# Nanobody mutations at the interface with ribosomal protein bL25

Our target is the large ribosomal subunit protein bL25 from Pseudomonadota.

Target sequence: MLTINATVRKEQGKGASRRLRVANRFPAIVYGGNEEPIAIDLDHNEVINQEHKSEFYADFVNLVIDGKATKVKVKAVQRHEYKPKITHIDFLRA

Starting nanobody, numbered sequentially along the chain: QVQLVESGGGVVQPGRSLRLSCAASGFTSDRAIEGWYRQAPGKQRELVAYILTTPPLIRYADSVKGRFTISRDNSKNTMYLQMNSLKPEDTAVYYCARIDLTPDLNLYWGQGTQVTVSS

Every structure and binding outcome here is a computer prediction, not a measurement.

## Tyr50His and Leu105Val

The starting nanobody is our first reference. Its Tyr50, in CDR2, lies against target Tyr31 and Pro37 and hydrogen-bonds to the backbone of Gly32 and Glu35. Its Leu105, in CDR3, touches target Arg9, Pro27 and His88.

With both mutated, the design scores below the reference. His50 has no stable partner, Val105 meets target Arg9, Ile29 and His88, and the pose shifts. Either mutation could be responsible.

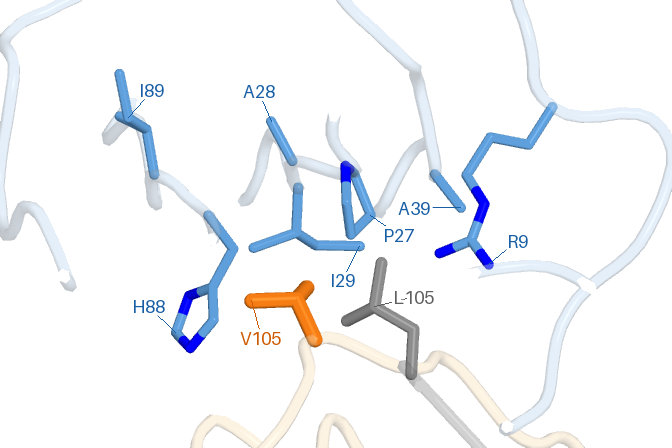
Leu105Val, with the old side chain gray, the new one orange, and target residues including Arg9, Ile29 and His88 blue. Only one of the repeated predictions is pictured each time, with dashes for its possible hydrogen bonds; the text goes by what most predictions agree on, which may be fewer bonds.

## Tyr50Ile

Now we change Tyr50 alone, replacing the ring beside target Tyr31 and Pro37 with isoleucine. The modelled interaction gets much weaker, and no reliable pose emerges. Isoleucine is hydrophobic, but probably cannot replace tyrosine's flat surface and hydrogen-bonding tip.

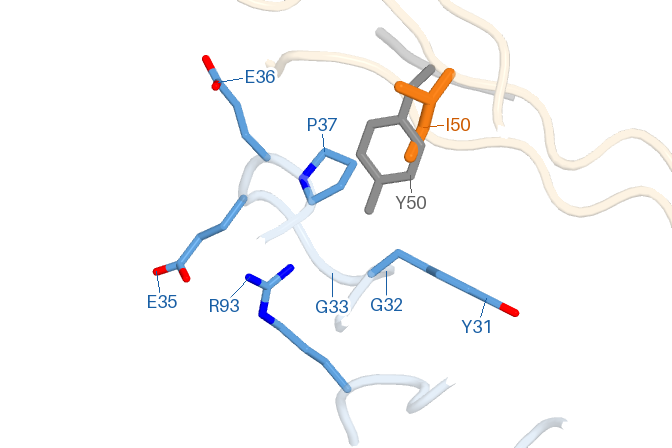
Tyr50Ile beside target Tyr31, Gly32, Glu35 and Pro37.

## Tyr50Ile and Pro103Asn

We pair that mutation with one at CDR3 Pro103, which touches target Thr87 and bonds through its backbone to Ser17. This design is predicted to bind far worse. Its placement is again uncertain, and Tyr50Ile alone could account for that.

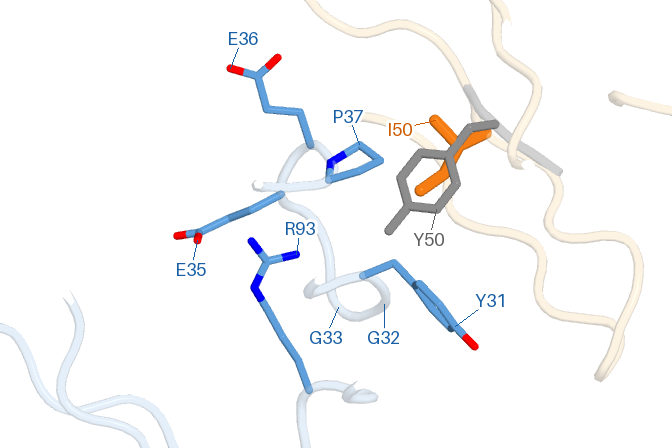
Tyr50Ile near target Tyr31 and Pro37, with the variant overlaid on the earlier pose.

## Asp104Gln

In CDR3, Asp104 rests against target Gly13 and Lys14, with hydrogen bonds to Gly13 and Ser17. Glutamine here scores about level with the reference. It only grazes target Arg9 and Ser17, so aspartate's particular contacts appear dispensable.

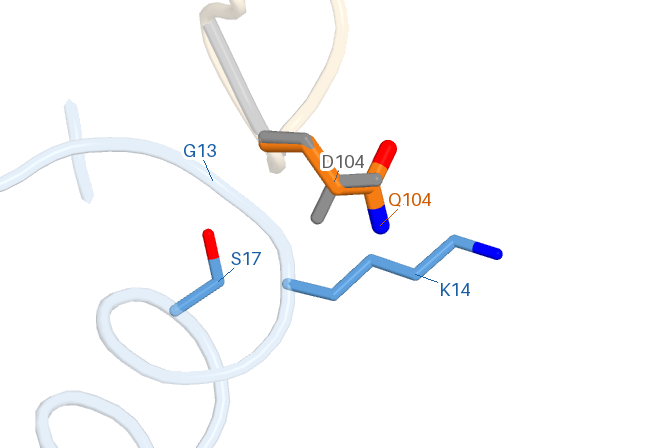
Asp104Gln with target Gly13, Lys14 and Ser17.

## Leu101Trp and Pro103Leu

CDR3 Leu101 contacts target Ile29 and makes a backbone hydrogen bond to Gln78. We enlarge it and also replace Pro103, beside target Thr87. Predicted binding hardly changes. Trp101 covers target Ile29 and His88, while Leu103 makes no lasting contact, so gains and losses may cancel.

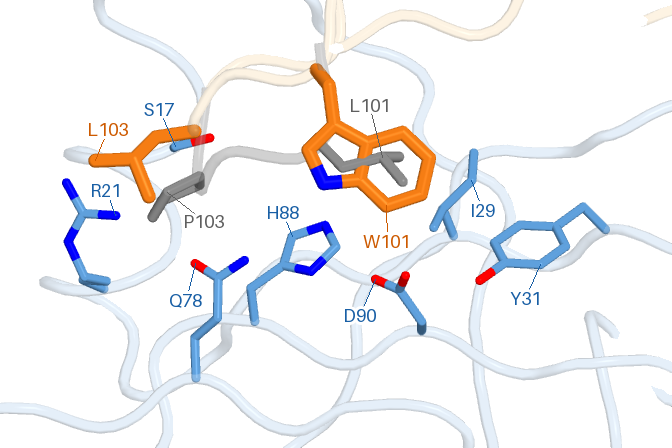
Leu101Trp and Pro103Leu near target Ser17, Ile29, Gln78 and His88.

## Tyr50Val

What about valine in place of Tyr50, against target Tyr31 and Pro37? The design scores far below the reference and has no dependable pose. Like isoleucine, valine presumably lacks both the reach and the hydrogen bonding this site favors.

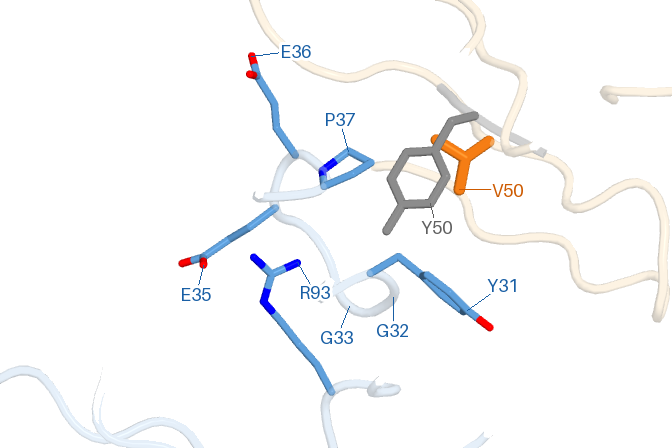
Tyr50Val beside target Tyr31, Gly32, Glu35 and Pro37.

## Ile33Val and Asp104Glu

Here we shorten CDR1 Ile33, which touches target Tyr31 and Pro37, and lengthen Asp104, next to target Gly13 and Ser17. The modelled interaction stays about as strong. Val33 keeps only Pro37, while the Glu104 backbone bonds to target Arg9 and Ser17. Both mutations conserve the side chain's chemistry, which may explain the tolerance.

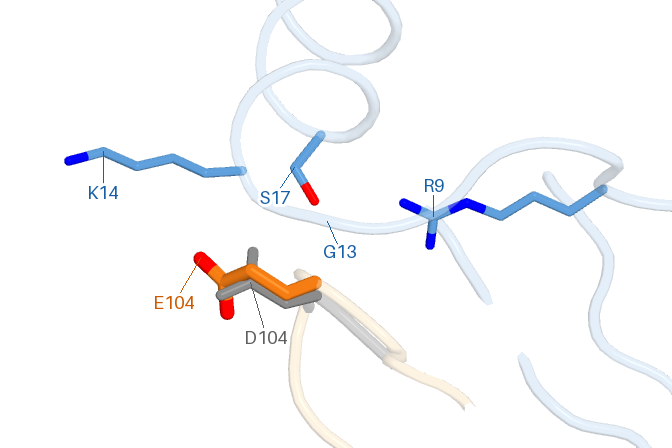
Asp104Glu with target Arg9, Gly13, Lys14 and Ser17.

## Leu57Met and Pro103Phe

CDR2 Leu57 leans on target Tyr31, and Pro103 on target Thr87. Mutating them together leaves predicted binding about the same. Met57 keeps its neighbor, and Phe103 spreads across target Ser17, Leu20, Arg21, Phe26, Pro27 and Thr87. Losses elsewhere, including Tyr50's bond to target Glu35, may offset that extra packing.

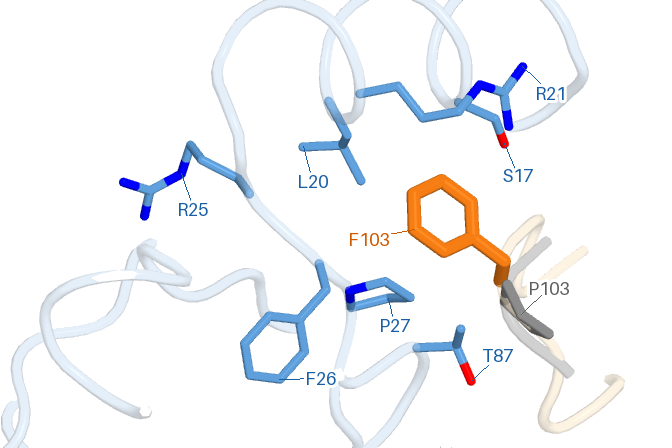
Pro103Phe among target Leu20, Arg21, Phe26, Pro27 and Thr87.

## Arg59Lys

CDR2 Arg59 lies along the target loop at Gly32 and Gly33. With lysine, the design scores roughly the same. Lys59 touches both glycines too, suggesting that either long, positive side chain serves.

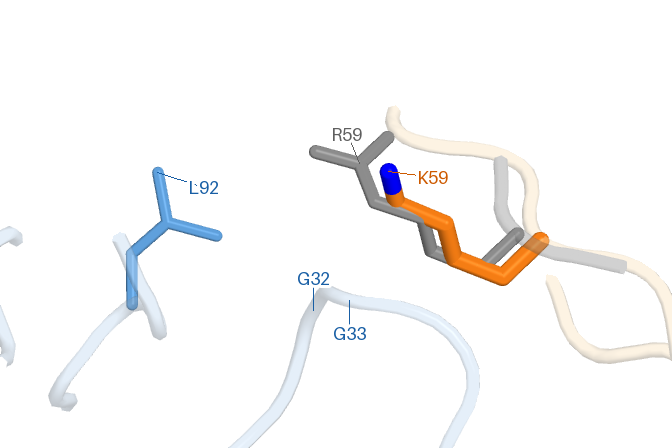
Arg59Lys near target Gly32, Gly33 and Leu92.

## Thr102His and Leu105Ser

CDR3 Thr102 brushes target Gln78 and His88, while Leu105 sits against target Arg9, Pro27 and His88. After both mutations, the modelled interaction is essentially unchanged. His102 stays peripheral, and Ser105 hydrogen-bonds to target His88, perhaps compensating for lost packing. Our reference is still the starting nanobody.

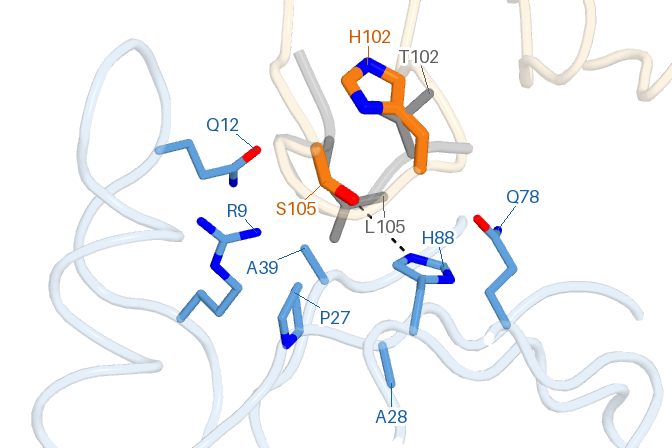
Thr102His and Leu105Ser near target Arg9, Pro27, Gln78 and His88.

## Pro55Glu and Pro103Glu

Next, two prolines become glutamates. Pro55, in CDR2, has no persistent contact, and Pro103 meets target Ser17 and Thr87. The design is predicted to bind better and becomes the reference.

Glu55 forms a salt bridge with target Lys75. Glu103 keeps the proline's contacts and adds a bridge to target Arg21. Complementary charge is a plausible reason, though this design cannot divide the credit.

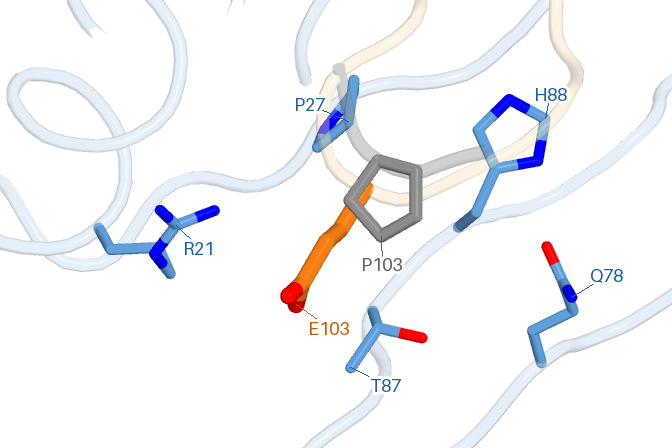
Pro103Glu with target Arg21, Pro27 and Thr87.

## Arg31Lys and Leu52Ser

The nanobody's Arg31, in CDR1, forms a salt bridge with target Asp90 and a hydrogen bond with Gln78. Its Leu52, in CDR2, presses on target Tyr31. When we mutate both, the modelled interaction gets far weaker.

Neither replacement holds a contact. Lysine keeps the charge but may miss arginine's hydrogen-bonding geometry, and serine offers little hydrophobic surface. We cannot tell which matters more.

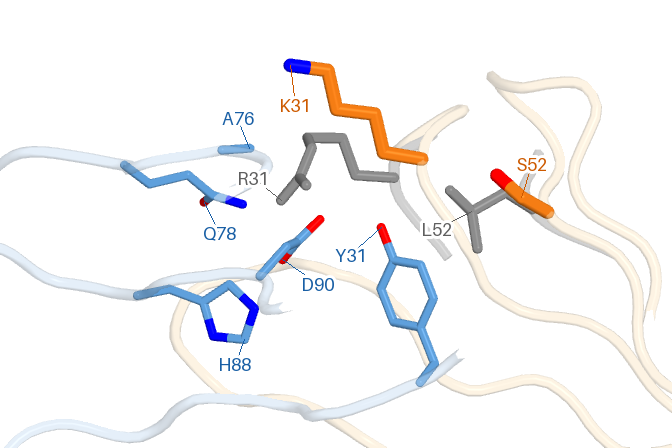
Arg31Lys and Leu52Ser facing target Tyr31, Gln78 and Asp90.

## Leu57Phe

We return to Leu57, whose partner is target Tyr31, and give it a ring. This design scores above the reference, and we carry it forward. Phe57 retains that partner and also reaches target Gly32 and Leu92. The broad ring probably fills this patch more fully than leucine or methionine.

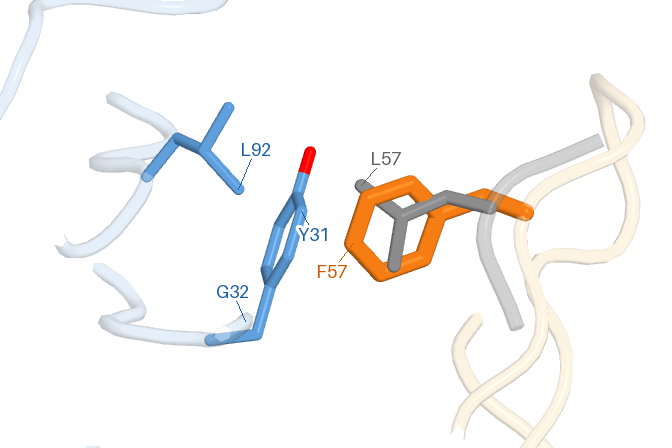
Leu57Phe against target Tyr31, Gly32 and Leu92.

## Tyr50Phe and Leu107Asp

Now we remove the hydroxyl from Tyr50, which bonds to target Gly32, and replace CDR3 Leu107, whose backbone bonds to target Gln12. Predicted binding is much worse.

Phe50 still meets target Tyr31 and Pro37 but loses the hydrogen bond, while Asp107 keeps its backbone bond and rests against Gln12. That points toward the missing hydroxyl, although the new charge may also cost something.

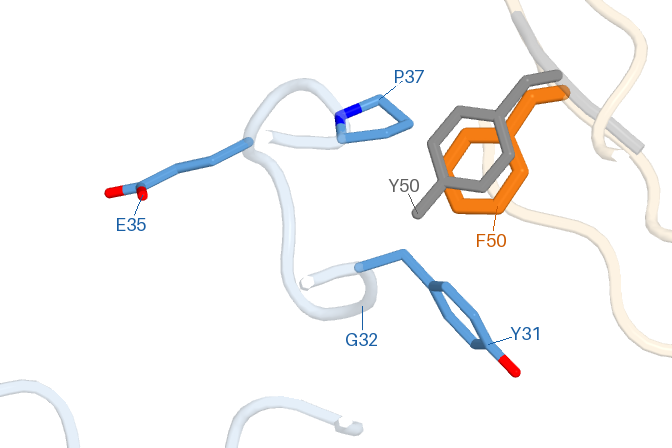
Tyr50Phe beside target Tyr31, Gly32, Glu35 and Pro37.

## Asp100Glu and Thr102Asn

In CDR3, Asp100 has no regular target partner, and Thr102 only skims target Pro27 and His88. With these mutations the modelled interaction gets stronger, giving us a new reference.

Their own contacts don't explain it: Glu100 stays unengaged and Asn102 marginal. The loop may settle differently, since the Asp104 backbone now bonds to target Arg9 and Ser17, while Glu103 loses its bridge to target Arg21.

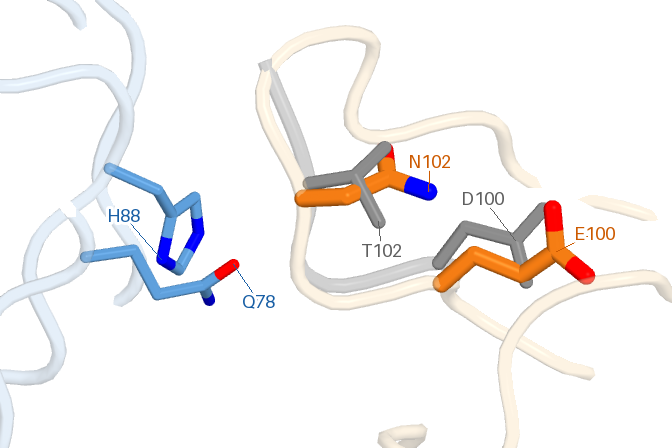
Asp100Glu and Thr102Asn with target Gln78 and His88.

## Tyr50Met and Leu52Arg

Tyr50 and Leu52 both lie against target Tyr31. With methionine and arginine in their places, the design scores far below the reference. Met50 touches target Tyr31 and Gly32 without a hydrogen bond. Arg52 pairs with target Asp90, but the nanobody's Arg31 loses that same partner. The exchange apparently fails to repay the disrupted packing and bonding.

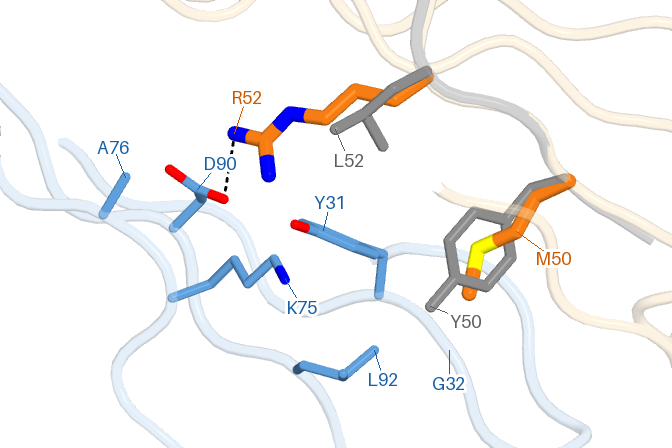
Tyr50Met and Leu52Arg near target Tyr31 and Asp90, with the old binder overlaid on the new pose.

## Glu103Pro

Glu103, which now rests on target Thr87, goes back to proline. The design is predicted to bind worse. Pro103 keeps that contact and bonds to target Ser17, but Leu101 loses target His88, and Asp104 loses its backbone bonds to target Arg9 and Ser17. Glutamate may help through loop shape or its charge near target Arg21.

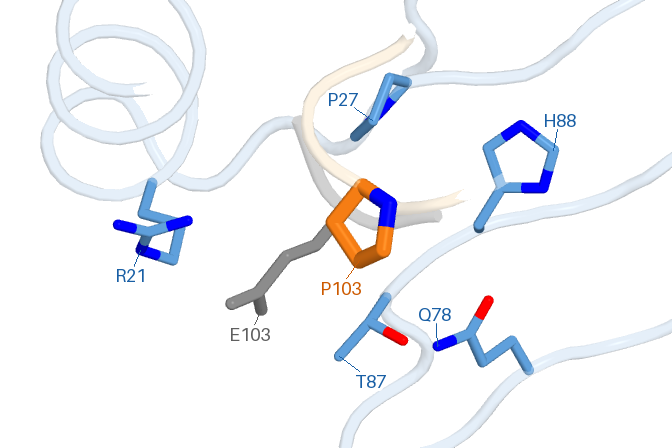
Glu103Pro with target Arg21, Thr87 and His88.

## Pro55Glu, Leu57Phe, Asp100Glu, Thr102Asn and Pro103Glu together

The best design overall carries these five mutations. It is predicted to bind far better than the start, with a confidently modelled interface.

Final sequence: QVQLVESGGGVVQPGRSLRLSCAASGFTSDRAIEGWYRQAPGKQRELVAYILTTEPFIRYADSVKGRFTISRDNSKNTMYLQMNSLKPEDTAVYYCARIELNEDLNLYWGQGTQVTVSS

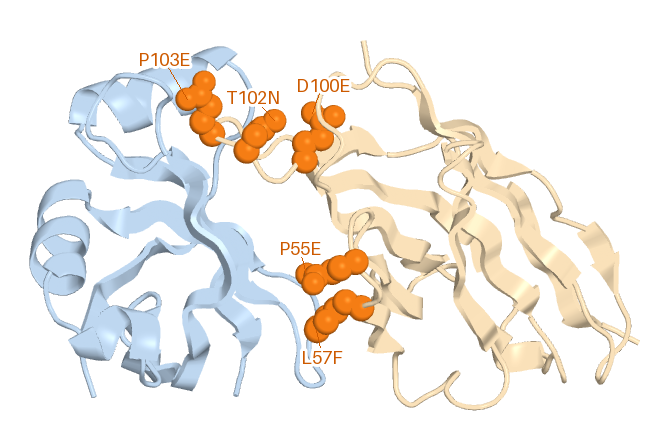
The whole final complex, with the target pale blue, the nanobody pale orange and the mutated side chains as orange spheres.

## What this target wants from a binder

The predictions favor a hydrophobic cluster around target Tyr31 and Pro37, built from nanobody Ile33, Tyr50, Leu52 and Phe57. Position 50 appears to need both a ring and a hydroxyl, since every design lacking that tyrosine scores lower. At 57, phenylalanine is preferred to leucine.

They also favor complementary charges: nanobody Arg31 against target Asp90, Glu55 against target Lys75, and acidic residues at 103 and 104 near target Arg21. Among these, only Glu103 shows a benefit in isolation. CDR3 adds leucines at 101 and 105 around target His88 and tolerates several substitutions, though extra bulk brings no clear gain. Its Glu100 and Asn102 are favored as a pair.

So the predictions advise against replacing Tyr50, giving up Arg31 and Leu52 together, or assuming that more contacts must make a better design.